Researcher: The target is a carboxymuconolactone decarboxylase family protein from Mycobacteroides chelonae.

Target sequence: MGRHNIFAVLANHPDLLQQWMQFTGHILVGSSLPARERELVILRTGWLCRSEYEFGQHRVLGRHAGLTEHDIVWITEAEVGSGWSERDRILLLVTDQLVTEHQLSDTLWKALSTGWSLHQVMDIVFTVGQYVLVSTALNTFQVPLDEGLEGFSA

Starting minibinder: SKPPAYTLLVFARMVREMYELLIETHPGAITDEDVELVDSVIQKMKAALAEYEADPDAMDEEDAEERAALLETLQRILARLKEIRKELKQ

This is the structural model for those sequences.
């Protein structure tokens, strides 16, 4: 249990930190997403955004949410392979497209909307957006990895 | 859906750490919205702890030793958040 280095940086702008924490509370605790699927999306986002900080923090959360070490290693593959369940594959492909294209194709929108409620679809989109924002901030401000965490290596 | 105990622990710890830092370094930046956030987390933790004490399987942790450690840590963070809440009243 280490300190969160991101708070030391963000405390330089307390109004921002306080508003960001409110939204973070929704994404982590108030979300309509099951925890496992939330962490799947977050970990893939952190990998694509090259944030060792975000990935390292959420590796631990993901393990507690039901992701295996095999799952976490598999999340770091360049291609979303056929070994994933259909639902997991759709989430990973949706995440990839949101991060790279900033929108969903009609095909992925339909697939996502078939498997998830409207609130869950919105929470998926905003979860990806939140962690693109967080990864961007962490990388830009060069926030060091919290003590005791392993980034991409395991 | 309800977050696992560990997710609640992580967020509660984040809130505790943020306000410990802000009280120390930027107390004038604290607003009614901050008080509301701390109150919300306290209420979520109280509800979760009551549920976990009634049904340990609700914690979503397989290992009994890990469940006990999570429960103890959640109780400790709750106590600290209640102290922080009193400080925010001032």
């Amino acid at each position: 249990m280490g300190r969160h280095n991101i708070f030391a940086v963000l405390a330089n702008h307390p109004d921002l930190l306080q508003q960001w924490m409110q939204f973070t509370g929704h994404i982590l605790v108030g979300s309509s997403l099951p925890a496992r699927e939330r962490e799947l999306v977050i970990l893939r986002t952190g990998w694509l955004c090259r944030s060792e900080y975000e990935f390292g923090q959420h590796r631990v959360l993901g393990r507690h949410a039901g992701l295996t070490e095999h799952d976490i290693v598999w999340i770091t593959e360049a291609e979303v392979g056929s070994g994933w369940s259909e639902r997991d594959r759709i989430l990973l492909l949706v995440t990839d497209q949101l991060v790279t294209e900033h929108q969903l194709s009609d095909t992925l929108w339909k697939a996502l909307s078939t498997g998830w409620s409207l609130h869950q679809v919105m929470d998926i989109v905003f979860t990806v957006g939140q962690y693109v924002l967080v990864s961007t901030a962490l990388n830009t401000f060069q926030v060091p990895l919290d003590e005791g965490l392993e980034g991409f290596s395991a | 859906s309800k977050p696992p105990a560990y997710t609640l622990l992580v967020f509660a710890r984040m809130v505790r750490e943020m306000y410990e830092l802000l009280i120390e370094t930027h107390p004038g930046a604290i607003t009614d919205e901050d008080v509301e956030l701390v109150d919300s987390v306290i209420q979520k933790m109280k509800a979760a702890l009551a549920e976990y004490e009634a049904d340990p399987d609700a914690m979503d942790e397989e290992d009994a030793e890990e469940r006990a450690a999570l429960l103890e840590t959640l109780q400790r963070i709750l106590a600290r958040l209640k102290e922080i809440r009193k400080e925010l009243k001032q």

Modeller: However plausible they seem, all the structures and binding effects here are computed, not measured.

Researcher: The first round pairs M18S with L37K. The binder's Met18, in helix 1, touches target Leu17 and Met21, and its Leu37, in helix 2, touches target Met21 and Gln22. Do these changes compromise recognition?

Modeller: Yes, predicted recognition suffers, so the starting design remains the reference. Ser18 keeps both neighbours and Lys37 hydrogen-bonds to target Gln22, but binder positions 11, 14 and 37 all lose target Met21. That greasy side chain probably prefers nonpolar cover, though neither change can be blamed alone.

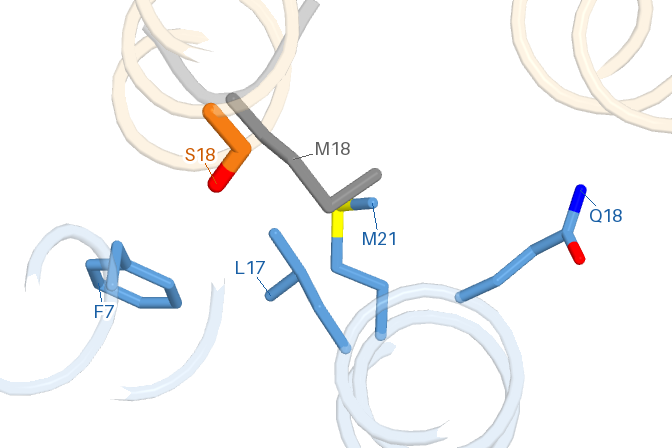
M18S near target Leu17, Gln18 and Met21, with the old side chain gray, the new one orange and the target's residues blue. Here and below, any dashes link polar atoms that lie close in one sampled model; a bond that most other predictions lack is treated as absent in the text.

Researcher: The binder's Leu21, in helix 1, rests against target Phe7 and Ala11, while its Asp34, in helix 2, hydrogen-bonds to target Gln18. How do L21F and D34N alter the interaction?

Modeller: The modelled interaction is diminished. Asn34 keeps the hydrogen bond, but Phe21 trades both of leucine's partners for target Ala8. The ring may fit poorly, although the lost charge at 34 could also matter.

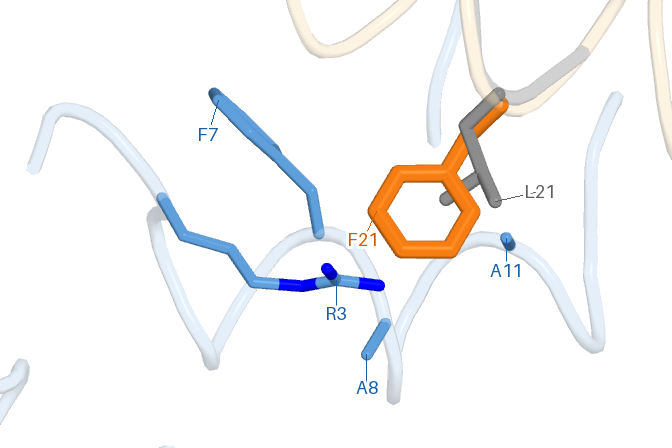
L21F beside target Phe7, Ala8 and Ala11.

Researcher: With D34E alone, lengthening the side chain that bonds to target Gln18, is binding tightened or loosened?

Modeller: Loosened, going by the prediction. Glu34 still touches Gln18 but forms no hydrogen bond, and the binder's Glu33 and Leu37 lose contacts too. The extra carbon may unsettle this stretch of helix 2.

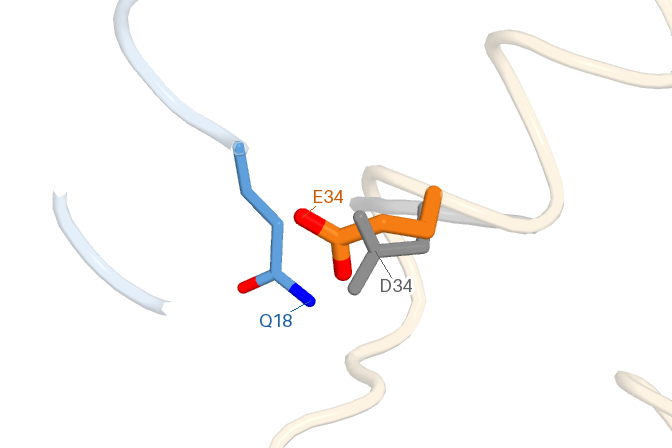
D34E beside target Gln18.

Researcher: The binder's Glu17, in helix 1, touches target Arg3, His4 and Phe7, bonding to both the backbone and side chain of His4. Does E17Q with D34N weaken or strengthen the grip?

Modeller: It is predicted to weaken it. Gln17 keeps only the backbone bond to His4, while Asn34 still bonds to target Gln18. Losing an acid near target Arg3 could hurt, but D34N appears in both this setback and an earlier one, so the cause is unresolved.

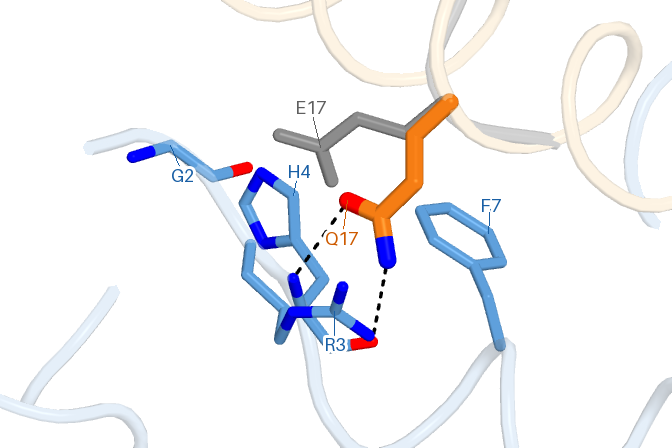
E17Q among target Arg3, His4 and Phe7.

Researcher: The binder's Thr7, in helix 1, leans on target Leu28 and hydrogen-bonds to target Arg38. Does T7S compromise recognition?

Modeller: No, predicted recognition improves, and this becomes the reference. Ser7 keeps the Arg38 bond and gives up Leu28. Farther along, the binder's His26 gains a bond to the backbone of target Ala11, while its Ala29 and Asp34 lose theirs to target Gln18. Removing a methyl group may let the helix settle differently.

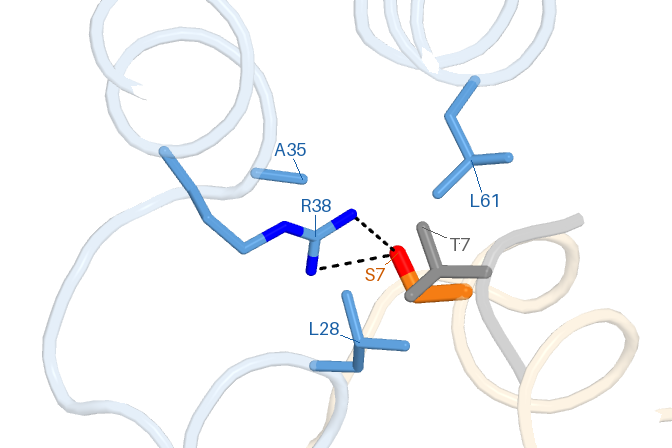
T7S near target Leu28 and Arg38.

Researcher: In helix 1, the binder's Tyr6 starts out against target Val60, Leu61 and His64, and its Phe11 against target Met21, Thr24, Gly25 and Val29. What do Y6Q and F11S do to the interaction?

Modeller: It is greatly diminished in the prediction, which no longer places the binder reliably. Swapping both rings for polar groups presumably removes much of the buried nonpolar surface, though their shares cannot be separated.

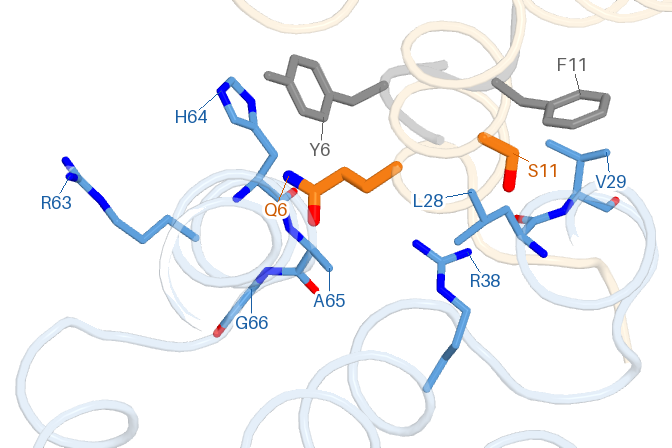
F11S and Y6Q overlaid on the reference's pose, near target Leu28, Val29, Arg38 and His64.

Researcher: The binder's Val38, in helix 2, has no lasting contact with the target. Does V38A tighten or loosen binding?

Modeller: Seemingly neither, in the model, so the reference stands. Ala38 is also clear of the target. The binder's Ser7 switches its bond from target Arg38 to the backbone of target Leu28, suggesting that its partner can vary.

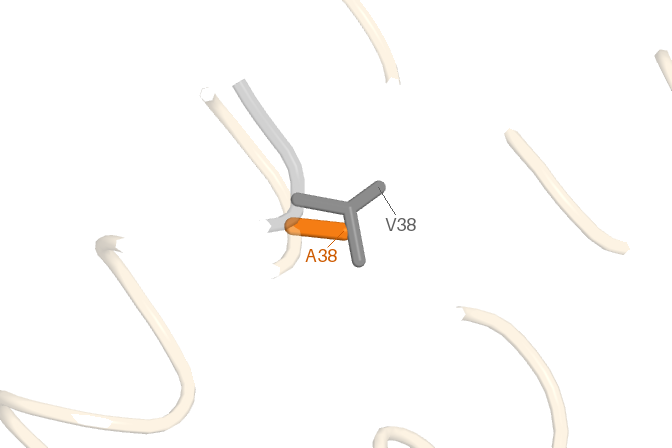
V38A, with no target residue close enough to be drawn.

Researcher: In helix 1, the binder's Met14 touches target Phe7 and Met21, and its Glu17 bonds to target His4. Do M14L and E17D weaken or strengthen the grip?

Modeller: Neither, the computed grip is essentially unchanged, and they are not kept. Leu14 touches target His4 and Phe7 but leaves Met21, while Asp17 retains the His4 bond. Keeping one position nonpolar and the other acidic may suffice.

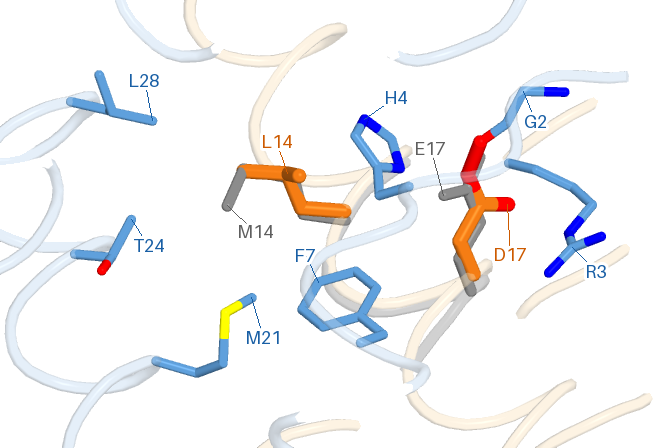
M14L and E17D near target His4, Phe7 and Met21.

Researcher: P4D and I30M both fall in binder loops. Pro4 lies against target Ala35, and Ile30 has no regular partner on the target. Is recognition compromised?

Modeller: No, it is predicted to improve, and both changes join T7S in the reference. Asp4 only grazes Ala35 and Met30 makes no stable contact, so the contacts neither explain the gain nor show which change supplies it.

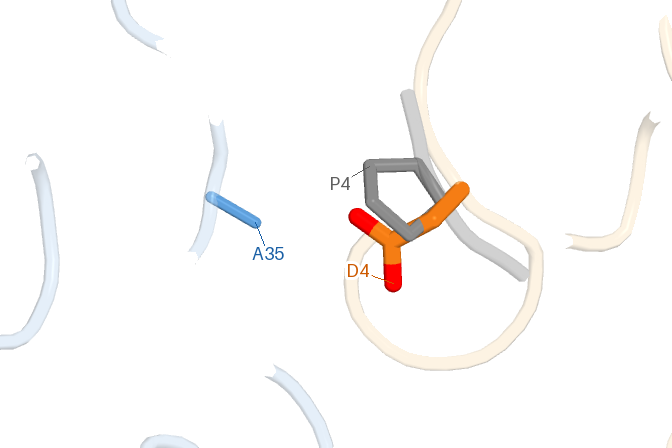
P4D beside target Ala35.

Researcher: D4K reverses that charge near target Ala35, and F11Y adds a hydroxyl to the ring lying on target Met21, Thr24, Gly25 and Val29. How does the interaction respond?

Modeller: It is about the same in the model, so neither is adopted. Lys4 stays off the target, while Tyr11 keeps the ring's contacts and bonds to the Met21 backbone. Unless the effects cancel, either ring serves and position 4 need not be acidic.

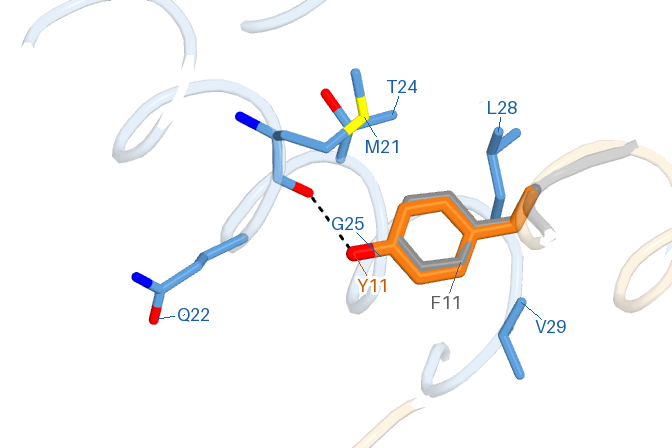
F11Y among target Met21, Thr24, Gly25 and Val29.

Researcher: The binder's loop residue His26 bonds to the backbone of target Ala11 and touches target Pro14. Its Lys44, in helix 2, meets target Val29. With H26F and K44W, is binding tighter or looser?

Modeller: Looser, by the look of the prediction. Trp44 still meets Val29 and Phe26 still meets Pro14, but phenylalanine's ring cannot make the hydrogen bond. That bond also vanished in the previous round without evident cost, so tryptophan's bulk or the lost lysine charge may contribute.

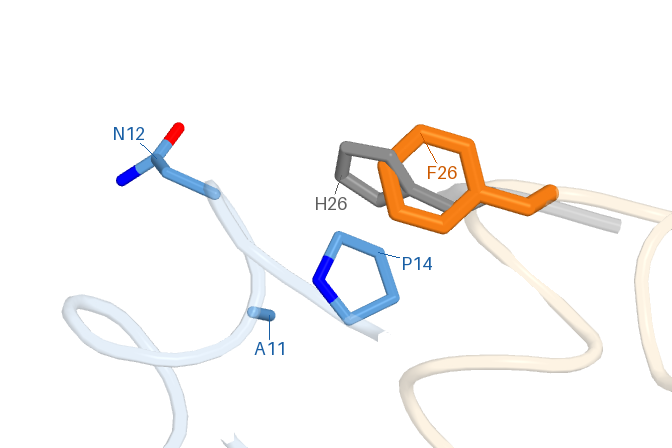
H26F near target Ala11, Asn12 and Pro14.

Researcher: Ser1, at the binder's tip, bonds to the backbone of target Ser31. Does S1T weaken or strengthen the grip?

Modeller: The expected grip hardly moves, and the reference stays. Thr1 merely brushes Ser31, so a bond from this presumably mobile end seems worth little.

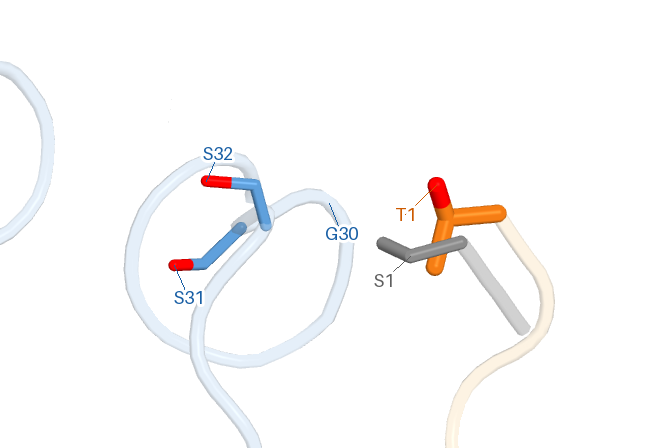
S1T near target Gly30, Ser31 and Ser32.

Researcher: The binder's Glu33, in helix 2, bonds through its backbone to target Gln18. Does E33H compromise recognition?

Modeller: No, predicted recognition is unaffected, and Glu33 is retained. His33 makes the same bond, probably because a backbone contact depends little on the side chain.

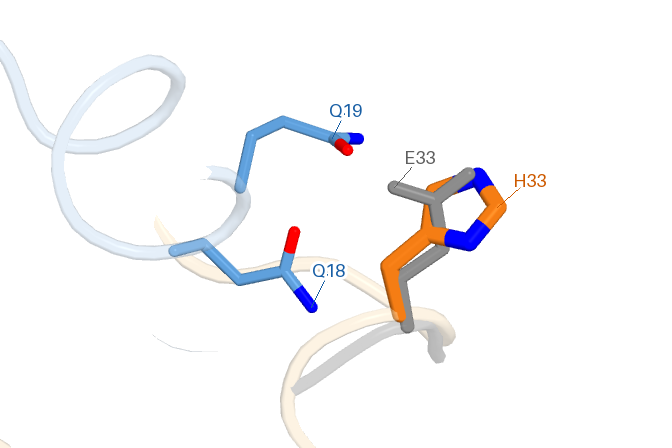
E33H near target Gln18 and Gln19.

Researcher: The binder's Tyr6 now rests on target Leu61 and His64. How does Y6L alter the interaction?

Modeller: The computed interaction is diminished. Leu6 reaches both residues, but may cover them less well than a broad, flat ring. The binder's His26 also loses its bond to target Ala11.

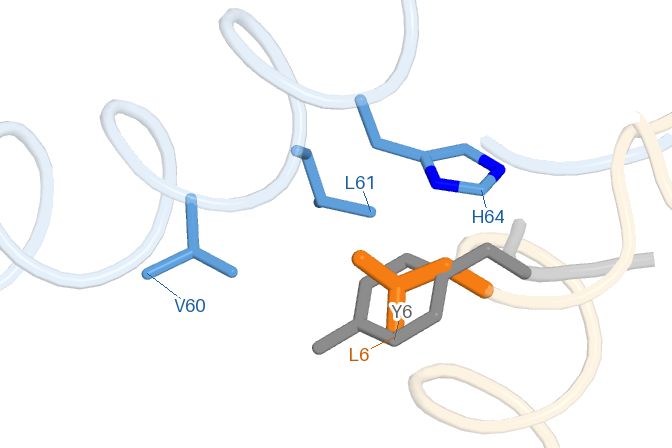
Y6L beside target Val60, Leu61 and His64.

Researcher: With L37Y, where the binder's leucine touches target Met21 and Gln22, is binding tightened or loosened?

Modeller: Apparently neither, as modelled, so Leu37 stays. Tyr37 keeps both partners and adds a bond to the Met21 backbone, while the binder's Phe11 loses target Thr24. Unlike the earlier lysine, tyrosine still covers Met21, which may be why it is tolerated.

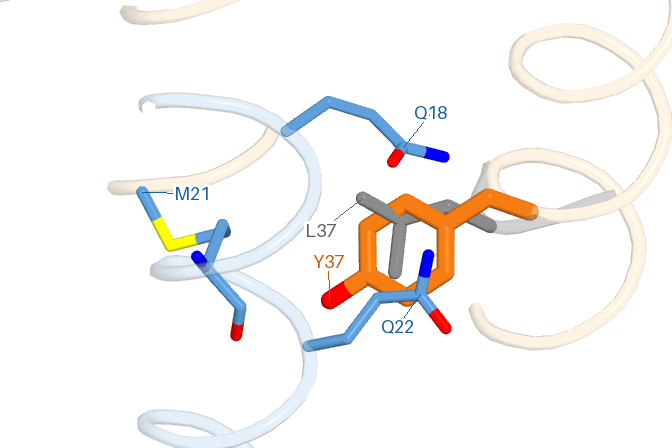
L37Y near target Gln18, Met21 and Gln22.

Researcher: F11Y returns, at the ring over target Met21 through Val29, together with M18F. The binder's Met18 now touches target Leu17, Gln18 and Met21. Is the grip weaker or stronger?

Modeller: Weaker, in the prediction. Tyr11 behaves as before, but Phe18 reaches only Leu17. Since F11Y was tolerated in another pairing, M18F is the likelier cause: a rigid ring may not follow this surface as flexible methionine does.

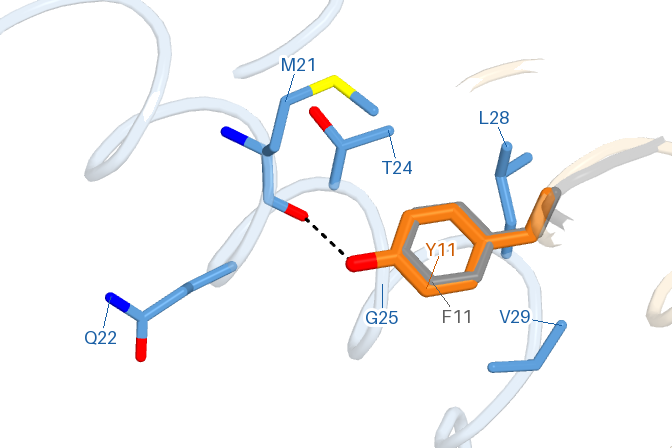
F11Y beside target Met21, Thr24, Gly25 and Val29.

Researcher: The binder's Ala29, in the loop between helices 1 and 2, touches target Pro14. Does A29N compromise recognition?

Modeller: No, modelled recognition is much the same, and the change is dropped. Asn29 leaves Pro14 and the binder's His26 again loses its bond, so both contacts look dispensable, or are offset by small gains elsewhere.

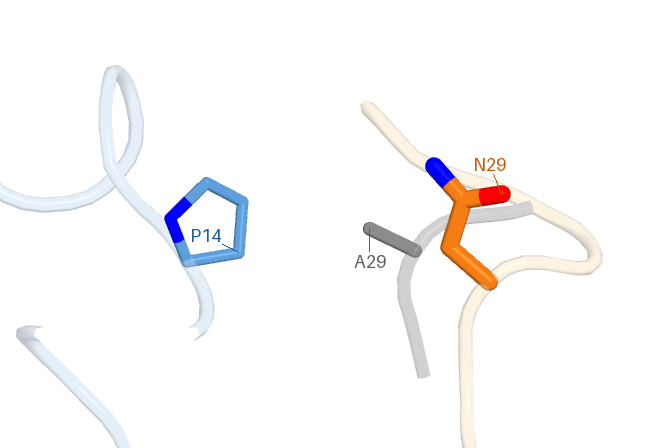
A29N beside target Pro14.

Researcher: Which design is best overall?

Modeller: The one carrying P4D, T7S and I30M. It is predicted to bind better than the starting design, with a confidently modelled interface.

Its sequence: SKPDAYSLLVFARMVREMYELLIETHPGAMTDEDVELVDSVIQKMKAALAEYEADPDAMDEEDAEERAALLETLQRILARLKEIRKELKQ

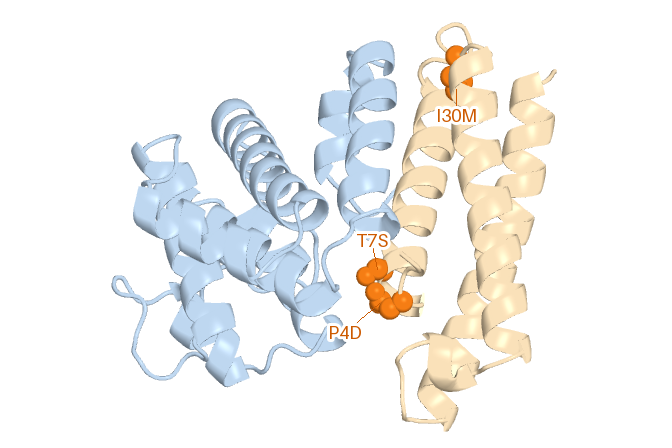
The whole final complex, with the target pale blue, the binder pale orange and the side chains that differ from the start as orange spheres.

Researcher: What does this target want from a binder?

Modeller: The predictions favor a largely nonpolar face on helix 1. That means an aromatic ring at binder position 6 against target Leu61 and His64, and phenylalanine or tyrosine at 11 over target Met21, Thr24, Gly25 and Val29. Methionine or leucine at 14 and leucine at 21 suit target Phe7, while methionine at 18 and leucine or tyrosine at 37 cover target Met21.

Among polar positions, they favor serine over threonine at 7, near target Arg38, and aspartate over glutamate at 34. An acid at 17, facing target His4, is the cautious choice. Asp4 and Met30 help as a pair for unclear reasons, and positions 1, 29, 33 and 38 tolerate the changes tried.

Above all, the predictions argue against replacing both rings at 6 and 11 with polar residues. From paired changes only, they also discourage serine at 18 with lysine at 37, and new rings at 18, 21, 26 or 44. Extra hydrogen bonds bring no reliable predicted gain, and preserving the nonpolar fit appears to matter more.